The starting design was a small helical binder that lay against its target, an EF-hand domain-containing protein from Pentapetalae, with its second and third helices. Every structure and outcome described here was predicted by computer, and none was tested experimentally.

Target sequence: MEKRVAILQEWFDRVDSEKSGSITAVQLKTALAVGNLEFPLSVVQQMIRMYDFDRNGTMSFQEFVSLNNFLLKVQHAFSDLERGRGFLVPDDVFEALVKIGFMLDSPAFYSVCESFDQSENGRFQLDNLISICIFLQSARNLFNSFDTAKQGRVTLDLNQFVYCTANCRI

Starting binder sequence: SSAAERIRFLARRVEREMVATKSLYRAFVILDDGYDEISSNPRFSSKADQELIDREFSRLYQEALEMGERQAEERKRQ

Predicted starting complex, target first:
């Protein structure tokens, strides 16, 4: 754990070419490519928004560590379940999400699977699983921001609903 | 087997995995799990063993990152 944080610091410093103490979405996209993770810039921007408490559109080192811990957790769950196939099927995806920390009921789960099944073959590669987890974490963060009393339920008007869906869209 | 021998075996596995999958995060999973297993083993609890383990794993994480960087640069040229 500490050894990985030290290497993350070296990695971050290499990506932070302006030595500003934070990295942009373009710089983060470059860093993820080192990890052989290729995402559209819009998805990378969503990764930043997940951790960007200052809402400045950039990622600090501590936020970079948090993102890497999240991605490593997703990779670990994927590796445990894919059994050399290179993909997960929906039952595996459900189990992976539970390992990562997401518990969905059946309607929510199958809606998410259908929405992220771009090949329409019921097979989910690592990048698909990461995209699902980014969406779910973003949705949870938004839900929690409205559920200040921690009741597990919120009342939203139409404009608030549009705000939420726009801010977790990837 | 010694700590050094276990770490050398793990290093070869990480290298093969990086060559085959080109996945830094897969390599990090292997390194994290290996570090936890070896560093917590009572057989290797001495100060000398713990210093060796820390030094060698720092090197392995660095080598994995460097390989990922070379692989990313190679992909850009293609």
């Amino acid at each position: 754990m500490e050894k990985r944080v030290a290497i993350l610091q070296e990695w971050f410093d290499r990506v932070d070419s302006e030595k500003s103490g934070s990295i942009t979405a373009v710089q983060l996209k470059t860093a993820l490519a080192v990890g052989n993770l290729e995402f559209p810039l819009s998805v990378v921007q969503q990764m930043i928004r997940m951790y960007d408490f200052d809402r400045n559109g950039t990622m600090s080192f501590q936020e970079f560590v948090s993102l890497n811990n999240f991605l490593l957790k997703v990779q670990h769950a994927f590796s445990d379940l894919e059994r050399g196939r290179g993909f997960l099927v929906p039952d595996d995806v459900f189990e992976a999400l539970v390992k990562i920390g997401f518990m969905l009921d059946s309607p929510a789960f199958y809606s998410v699977c259908e929405s992220f099944d771009q090949s329409e073959n019921g097979r989910f590669q690592l990048d698909n699983l990461i995209s699902i987890c980014i969406f779910l974490q973003s949705a949870r963060n938004l839900f929690n921001s409205f559920d200040t009393a921690k009741q597990g339920r919120v009342t939203l008007d139409l404009n608030q609903f549009v705000y939420c869906t726009a801010n977790c869209r990837i | 087997s010694s700590a050094a021998e276990r770490i050398r075996f793990l290093a070869r596995r990480v290298e093969r995995e990086m060559v085959a999958t080109k996945s830094l995060y897969r390599a990090f999973v292997i390194l994290d799990d290996g570090y936890d297993e070896i560093s917590s083993n009572p057989r290797f609890s001495s100060k000398a063993d713990q210093e060796l383990i820390d030094r060698e794993f720092s090197r392995l994480y660095q080598e994995a990152l460097e390989m990922g960087e070379r692989q990313a640069e190679e992909r850009k040229r293609q």

The binder's second helix met the target's helical stretch from N68 to H76 and the loop holding N36 and L37. Its third helix ran past the target's K3, R4, I7, W11 and R14 and reached A33 and V34. Each round altered the running best, initially this design, and was compared with it.

The first round made V29T in the binder's second helix, where valine packed against the target's L72, Q75 and H76. Predicted binding was essentially unchanged, and the starting design stayed. Threonine kept only H76, but its similar size and branching may have made it an adequate replacement.

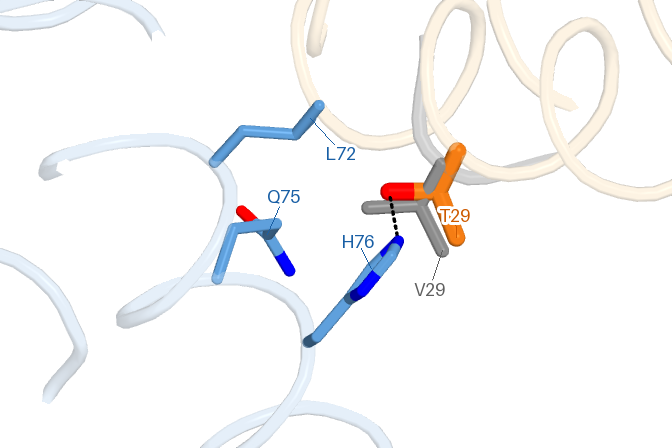
V29T beside the target's L72, Q75 and H76, with the old side chain gray, the new one orange and target residues blue. Each close-up shows one of several predicted models, with close polar atoms joined by dashes; a bond that most other predictions lack is treated as absent in the text.

Next came Y61M in the third helix, replacing a tyrosine that lay on the target's K3, R4 and I7. The substitution was predicted to weaken binding greatly. Methionine reached the same residues and M1 besides, while the binder's D32 stopped packing on R4. A flexible chain probably supported this patch less well than a broad, rigid ring.

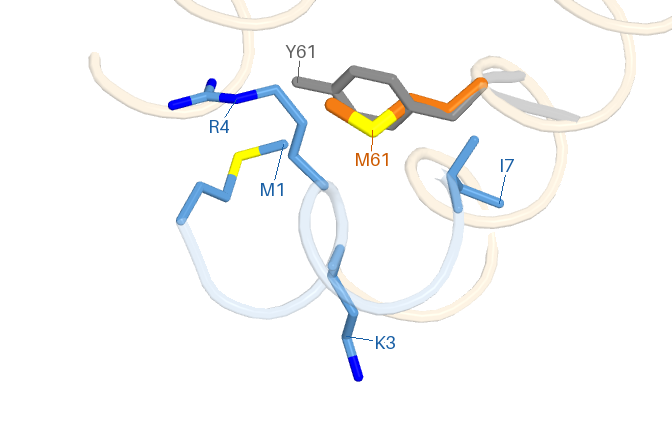
Y61M with the target's M1, K3, R4 and I7.

D54Q, also in the third helix, removed an aspartate that formed a salt bridge with the target's K3. It was expected neither to help nor to hurt, and was not kept. Glutamine made no lasting target contact, which suggested that the ion pair contributed little, as is common when water competes for charges.

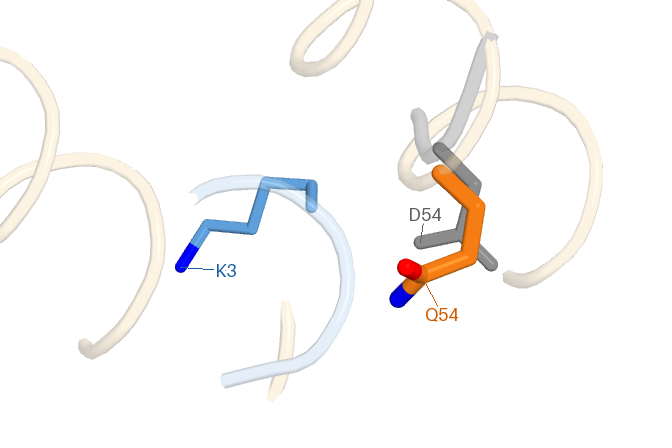
D54Q and the target's K3.

Near the end of that helix, R75L replaced an arginine that hydrogen-bonded to the target's A33 backbone and rested on N36. This variant was predicted to bind more weakly. Leucine lost steady contact with the target, presumably because it is shorter and has no side-chain donor for a backbone carbonyl.

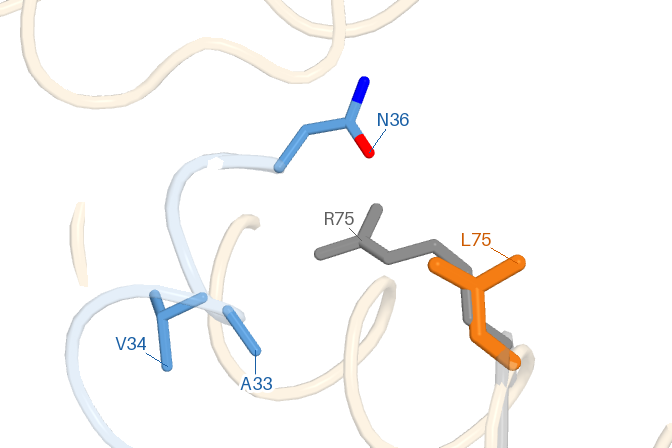
R75L near the target's A33, V34 and N36.

The fifth round paired Y25F with Y61F. In the second helix, Y25 packed among the target's G35, L37, N68, L71, L72 and Q75 and hydrogen-bonded to N68, while Y61 covered K3, R4 and I7. Together the substitutions were expected to reduce affinity sharply. F25 lost N68 and L72, and F61 lost I7. Rings without hydroxyls evidently did not suffice, although the cost could not be divided between the positions.

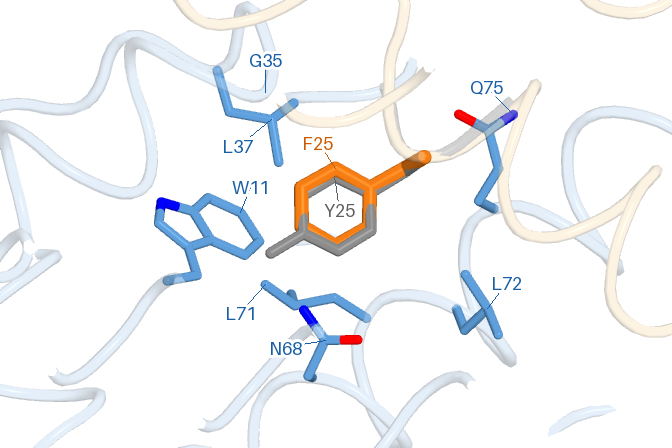
Y25F among the target's W11, G35, L37, N68, L71, L72 and Q75.

Y61L then changed only the tyrosine lying over the target's K3, R4 and I7. Much weaker binding was predicted. Leucine still touched all these residues, but the binder's D32 again lost its packing on R4, and Y25 lost L72. As with methionine, an aliphatic side chain seemed unable to reproduce the tyrosine's fit.

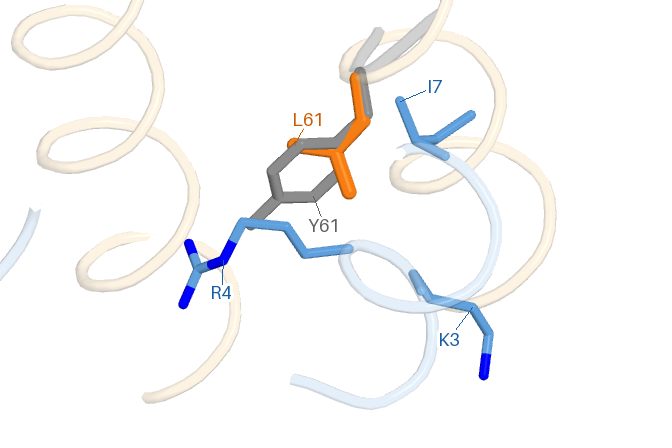
Y61L against the target's K3, R4 and I7.

D54T and R75Y together replaced the binder's partner for the target's K3 and its link to A33 and N36. The pair was expected to hurt badly. Neither new residue held a steady target contact. Earlier rounds made the loss of arginine the likelier cause, but neither substitution was tried alone.

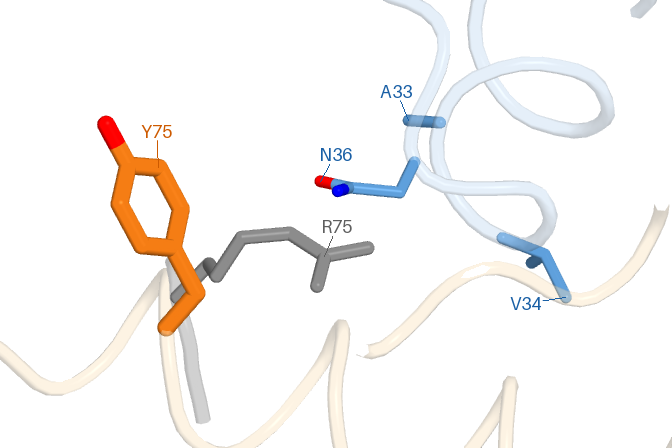
R75Y near the target's A33, V34 and N36.

In the loop before the binder's second helix, K22D changed a residue whose backbone hydrogen-bonded to the target's N36. It was predicted to strengthen binding, and the variant became the running best. The backbone bond persisted, while the binder's S23 gained a hydrogen bond to the G35 backbone, L24 packed on V34, and F28 reached I7. Aspartate may have acted indirectly, settling the loop so that its neighbors fitted better.

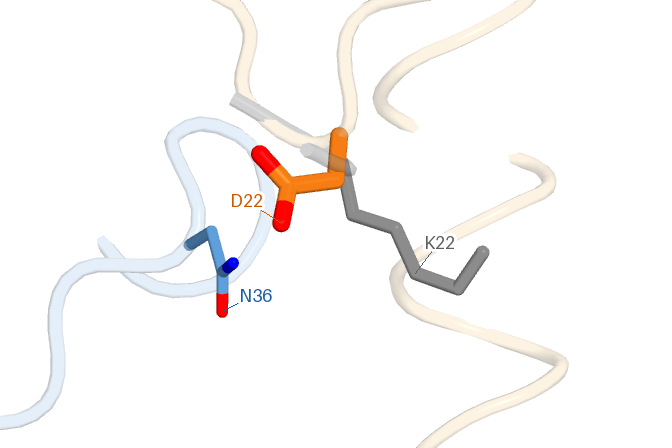
K22D beside the target's N36.

R26E reversed a charge in the second helix, where arginine in the running best only grazed the target's Q75, F78, S79 and E82. Expected affinity stayed about level, and the substitution was set aside. Glutamate merely brushed Q75, so the position was probably too peripheral for charge to matter much.

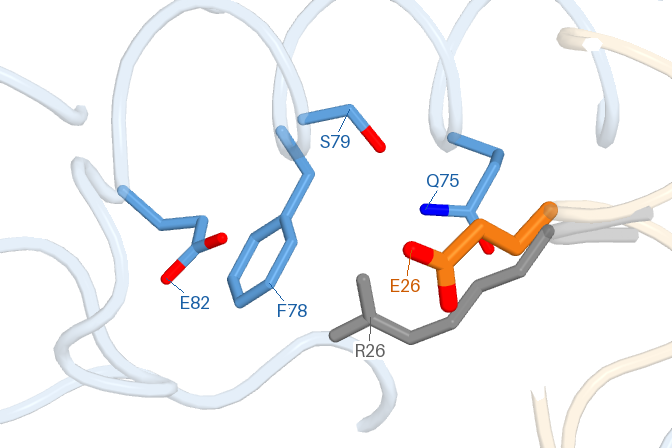
R26E with the target's Q75, F78, S79 and E82.

The tenth round combined R26E, at that same lightly touching position, with F28L, replacing a phenylalanine that packed on the target's R4, I7 and L72. This design was predicted to bind more tightly, and both substitutions joined K22D in the running best. Leucine kept I7 and L72 and let go of R4, while E26 again only skimmed Q75. Since R26E alone had been neutral, F28L probably supplied the gain, perhaps because a smaller nonpolar side chain sat more comfortably between the target's aliphatic residues.

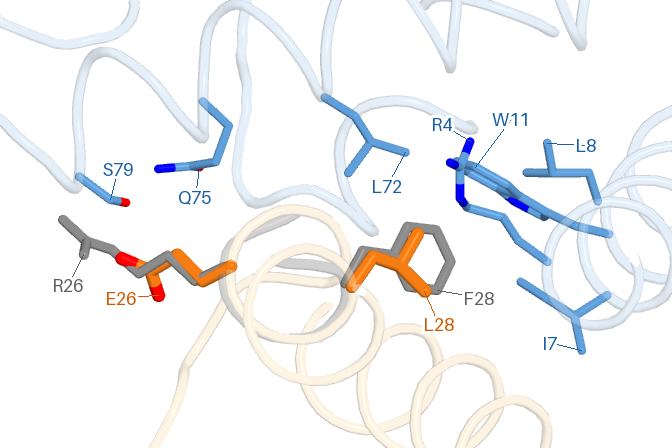
F28L and R26E with the target's R4, I7, L8, W11, L72, Q75 and S79.

Q62K, in the third helix, replaced a glutamine that now hydrogen-bonded to the target's E10. No appreciable change in binding was predicted, so glutamine stayed. Lysine made only glancing contact with I7 and E10. Having an opposite charge nearby did not guarantee a salt bridge, and the lost hydrogen bond appeared dispensable.

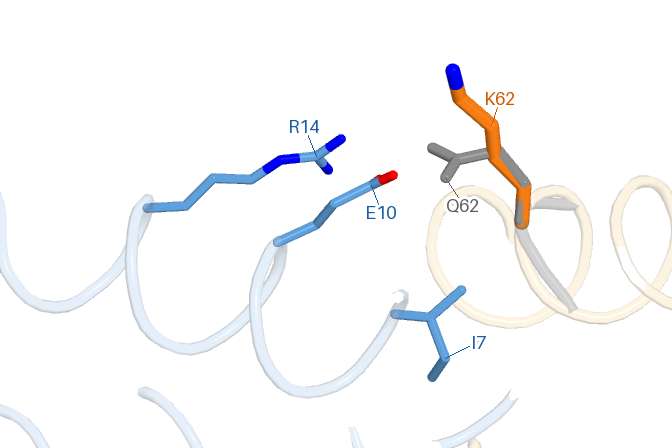
Q62K near the target's I7, E10 and R14.

S23V altered the loop serine that packed on the target's G35 and hydrogen-bonded to its backbone. A large drop in affinity was expected. Valine scarcely reached G35 and Q75, and the binder's L24 and Y25 lost V34 and G35, respectively. Close approach to this backbone seemed to require a small side chain able to hydrogen-bond.

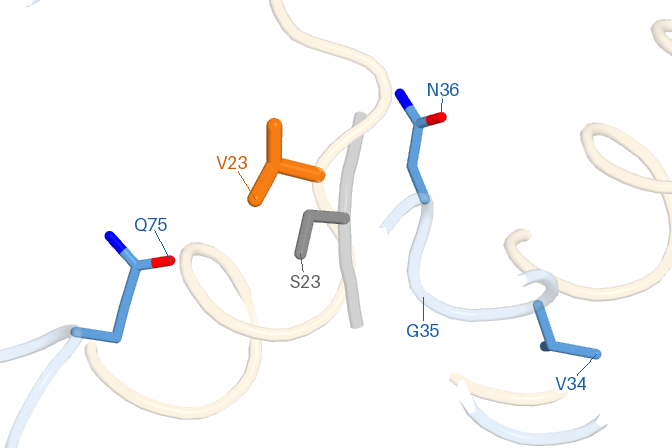
S23V with the target's V34, G35, N36 and Q75.

L28Y exchanged the leucine lying against the target's I7 and L72 for a tyrosine. The variant was predicted to bind far more weakly. Tyrosine touched only R4, and the binder's Y25 and D32 lost packing on L72 and R4, respectively. Leucine, phenylalanine and tyrosine thus fared progressively worse, suggesting that this spot disfavored added bulk and polarity.

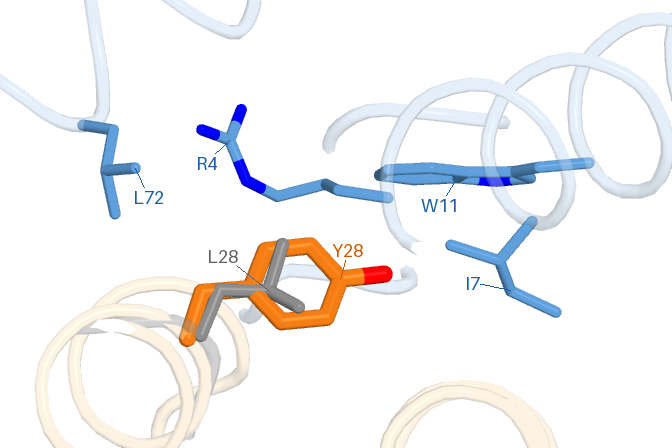
L28Y with the target's R4, I7, W11 and L72.

Y25M and Y61D were then made together. Y25 by now touched the target's W11 as well as its original partners around N68, and Y61 still covered K3, R4 and I7. The combination was predicted to weaken binding severely. No reliable placement of the binder emerged, so neither the new contacts nor each substitution's share could be judged.

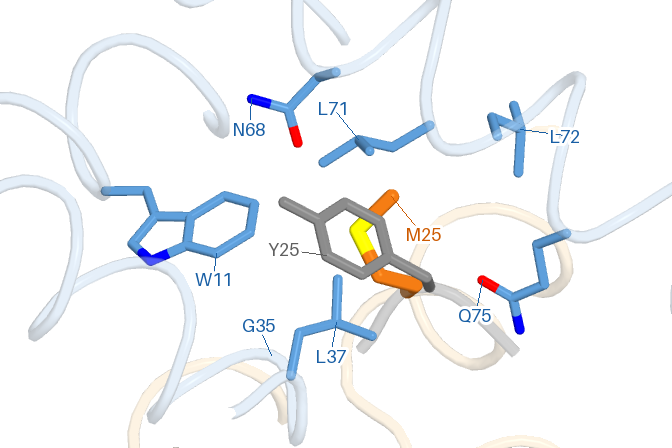
Y25M with the target's W11, G35, L37, N68, L71, L72 and Q75.

The following round joined Y61E, at the tyrosine on the target's K3, R4 and I7, with Q62N, at the glutamine bonded to E10. This pair was expected to hurt considerably. The binder's E61 packed on K3 and I7 but formed no salt bridge, and its N62 barely met I7. Given the tolerance of Q62K, the missing tyrosine was the likelier cause, and a charge complementary to the basic patch apparently did not make up for it.

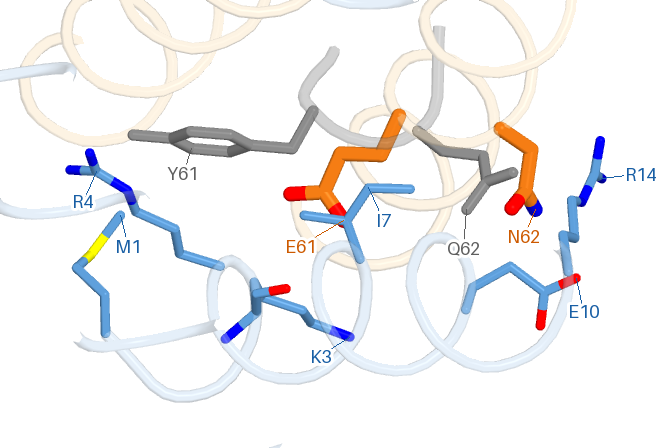
Y61E and Q62N with the target's M1, K3, R4, I7, E10 and R14.

S23R and A72W enlarged both the serine bonded to the target's G35 and a third-helix alanine resting on A33 and V34. They were expected to reduce affinity. Arginine left G35 for N36 and L126, while tryptophan added T30 to the alanine's partners. The binder's L24 and Y25 shifted contacts much as they had with S23V, hinting that the serine's loss mattered again, though the tryptophan's effect was not isolated.

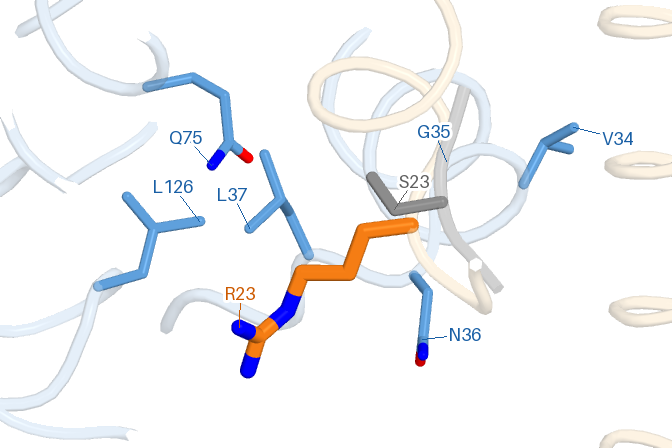
S23R with the target's V34, G35, N36, L37, Q75 and L126.

R13E reversed a charge in the binder's first helix, at a position with no stable target contact. The variant was predicted to bind about as tightly and was not adopted. Glutamate likewise stayed clear of the target, which probably explained the indifference.

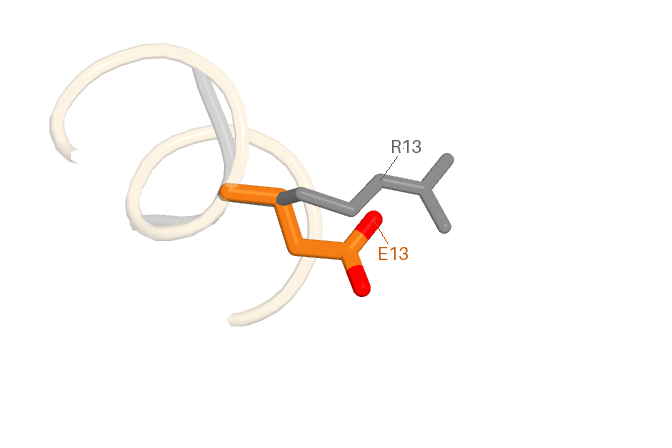
R13E, with no target residue close enough to draw.

R6K exchanged another first-helix arginine that lay away from the target. Predicted affinity hardly moved, and the running best stood. Lysine preserved the charge and also made no steady contact, leaving little reason for a difference.

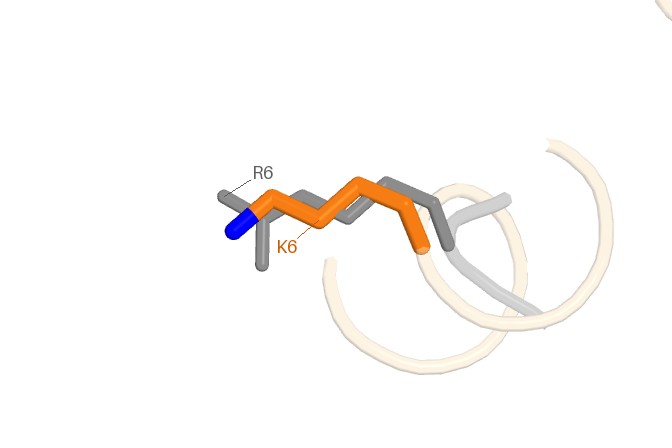
R6K, with no target residue within drawing range.

The best design overall was therefore that of the tenth round, carrying K22D, R26E and F28L. It had a confidently modelled interface and was predicted to bind much more tightly than the starting design.

Final binder sequence: SSAAERIRFLARRVEREMVATDSLYEALVILDDGYDEISSNPRFSSKADQELIDREFSRLYQEALEMGERQAEERKRQ

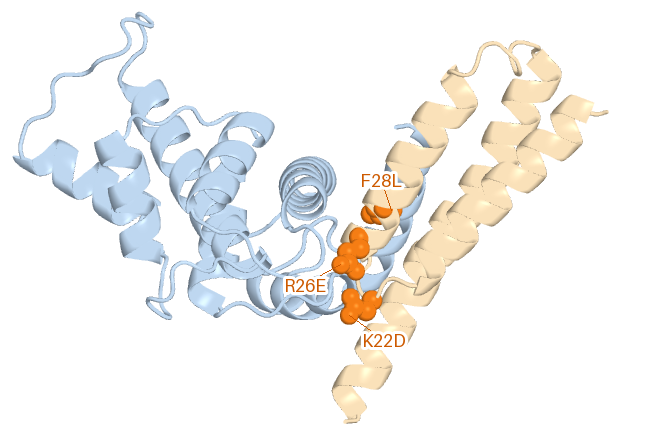
The whole final complex, with the target pale blue, the binder pale orange and side chains that differ from the start as orange spheres.

For this target, the predictions favored tyrosine at binder position 61, over the target's K3, R4 and I7, and a compact nonpolar leucine at 28, against I7 and L72. They also supported tyrosine at 25, hydrogen-bonded to N68, although it was only ever changed together with Y61. Along the target's A33 to N36, they preferred a small hydrogen-bonding serine at binder position 23, aspartate over lysine just before it, and a long arginine donor at 75. The binder's L24, D32, D33, L65 and E69 also held the modelled interface but were never varied.

The predictions tolerated the single substitutions tried at binder positions 6, 13, 26, 29, 54 and 62. They counted against aliphatic replacements for Y61, a bulky polar ring at 28, and side chains at 23 or 75 that gave up the hydrogen bonds to the target's backbone.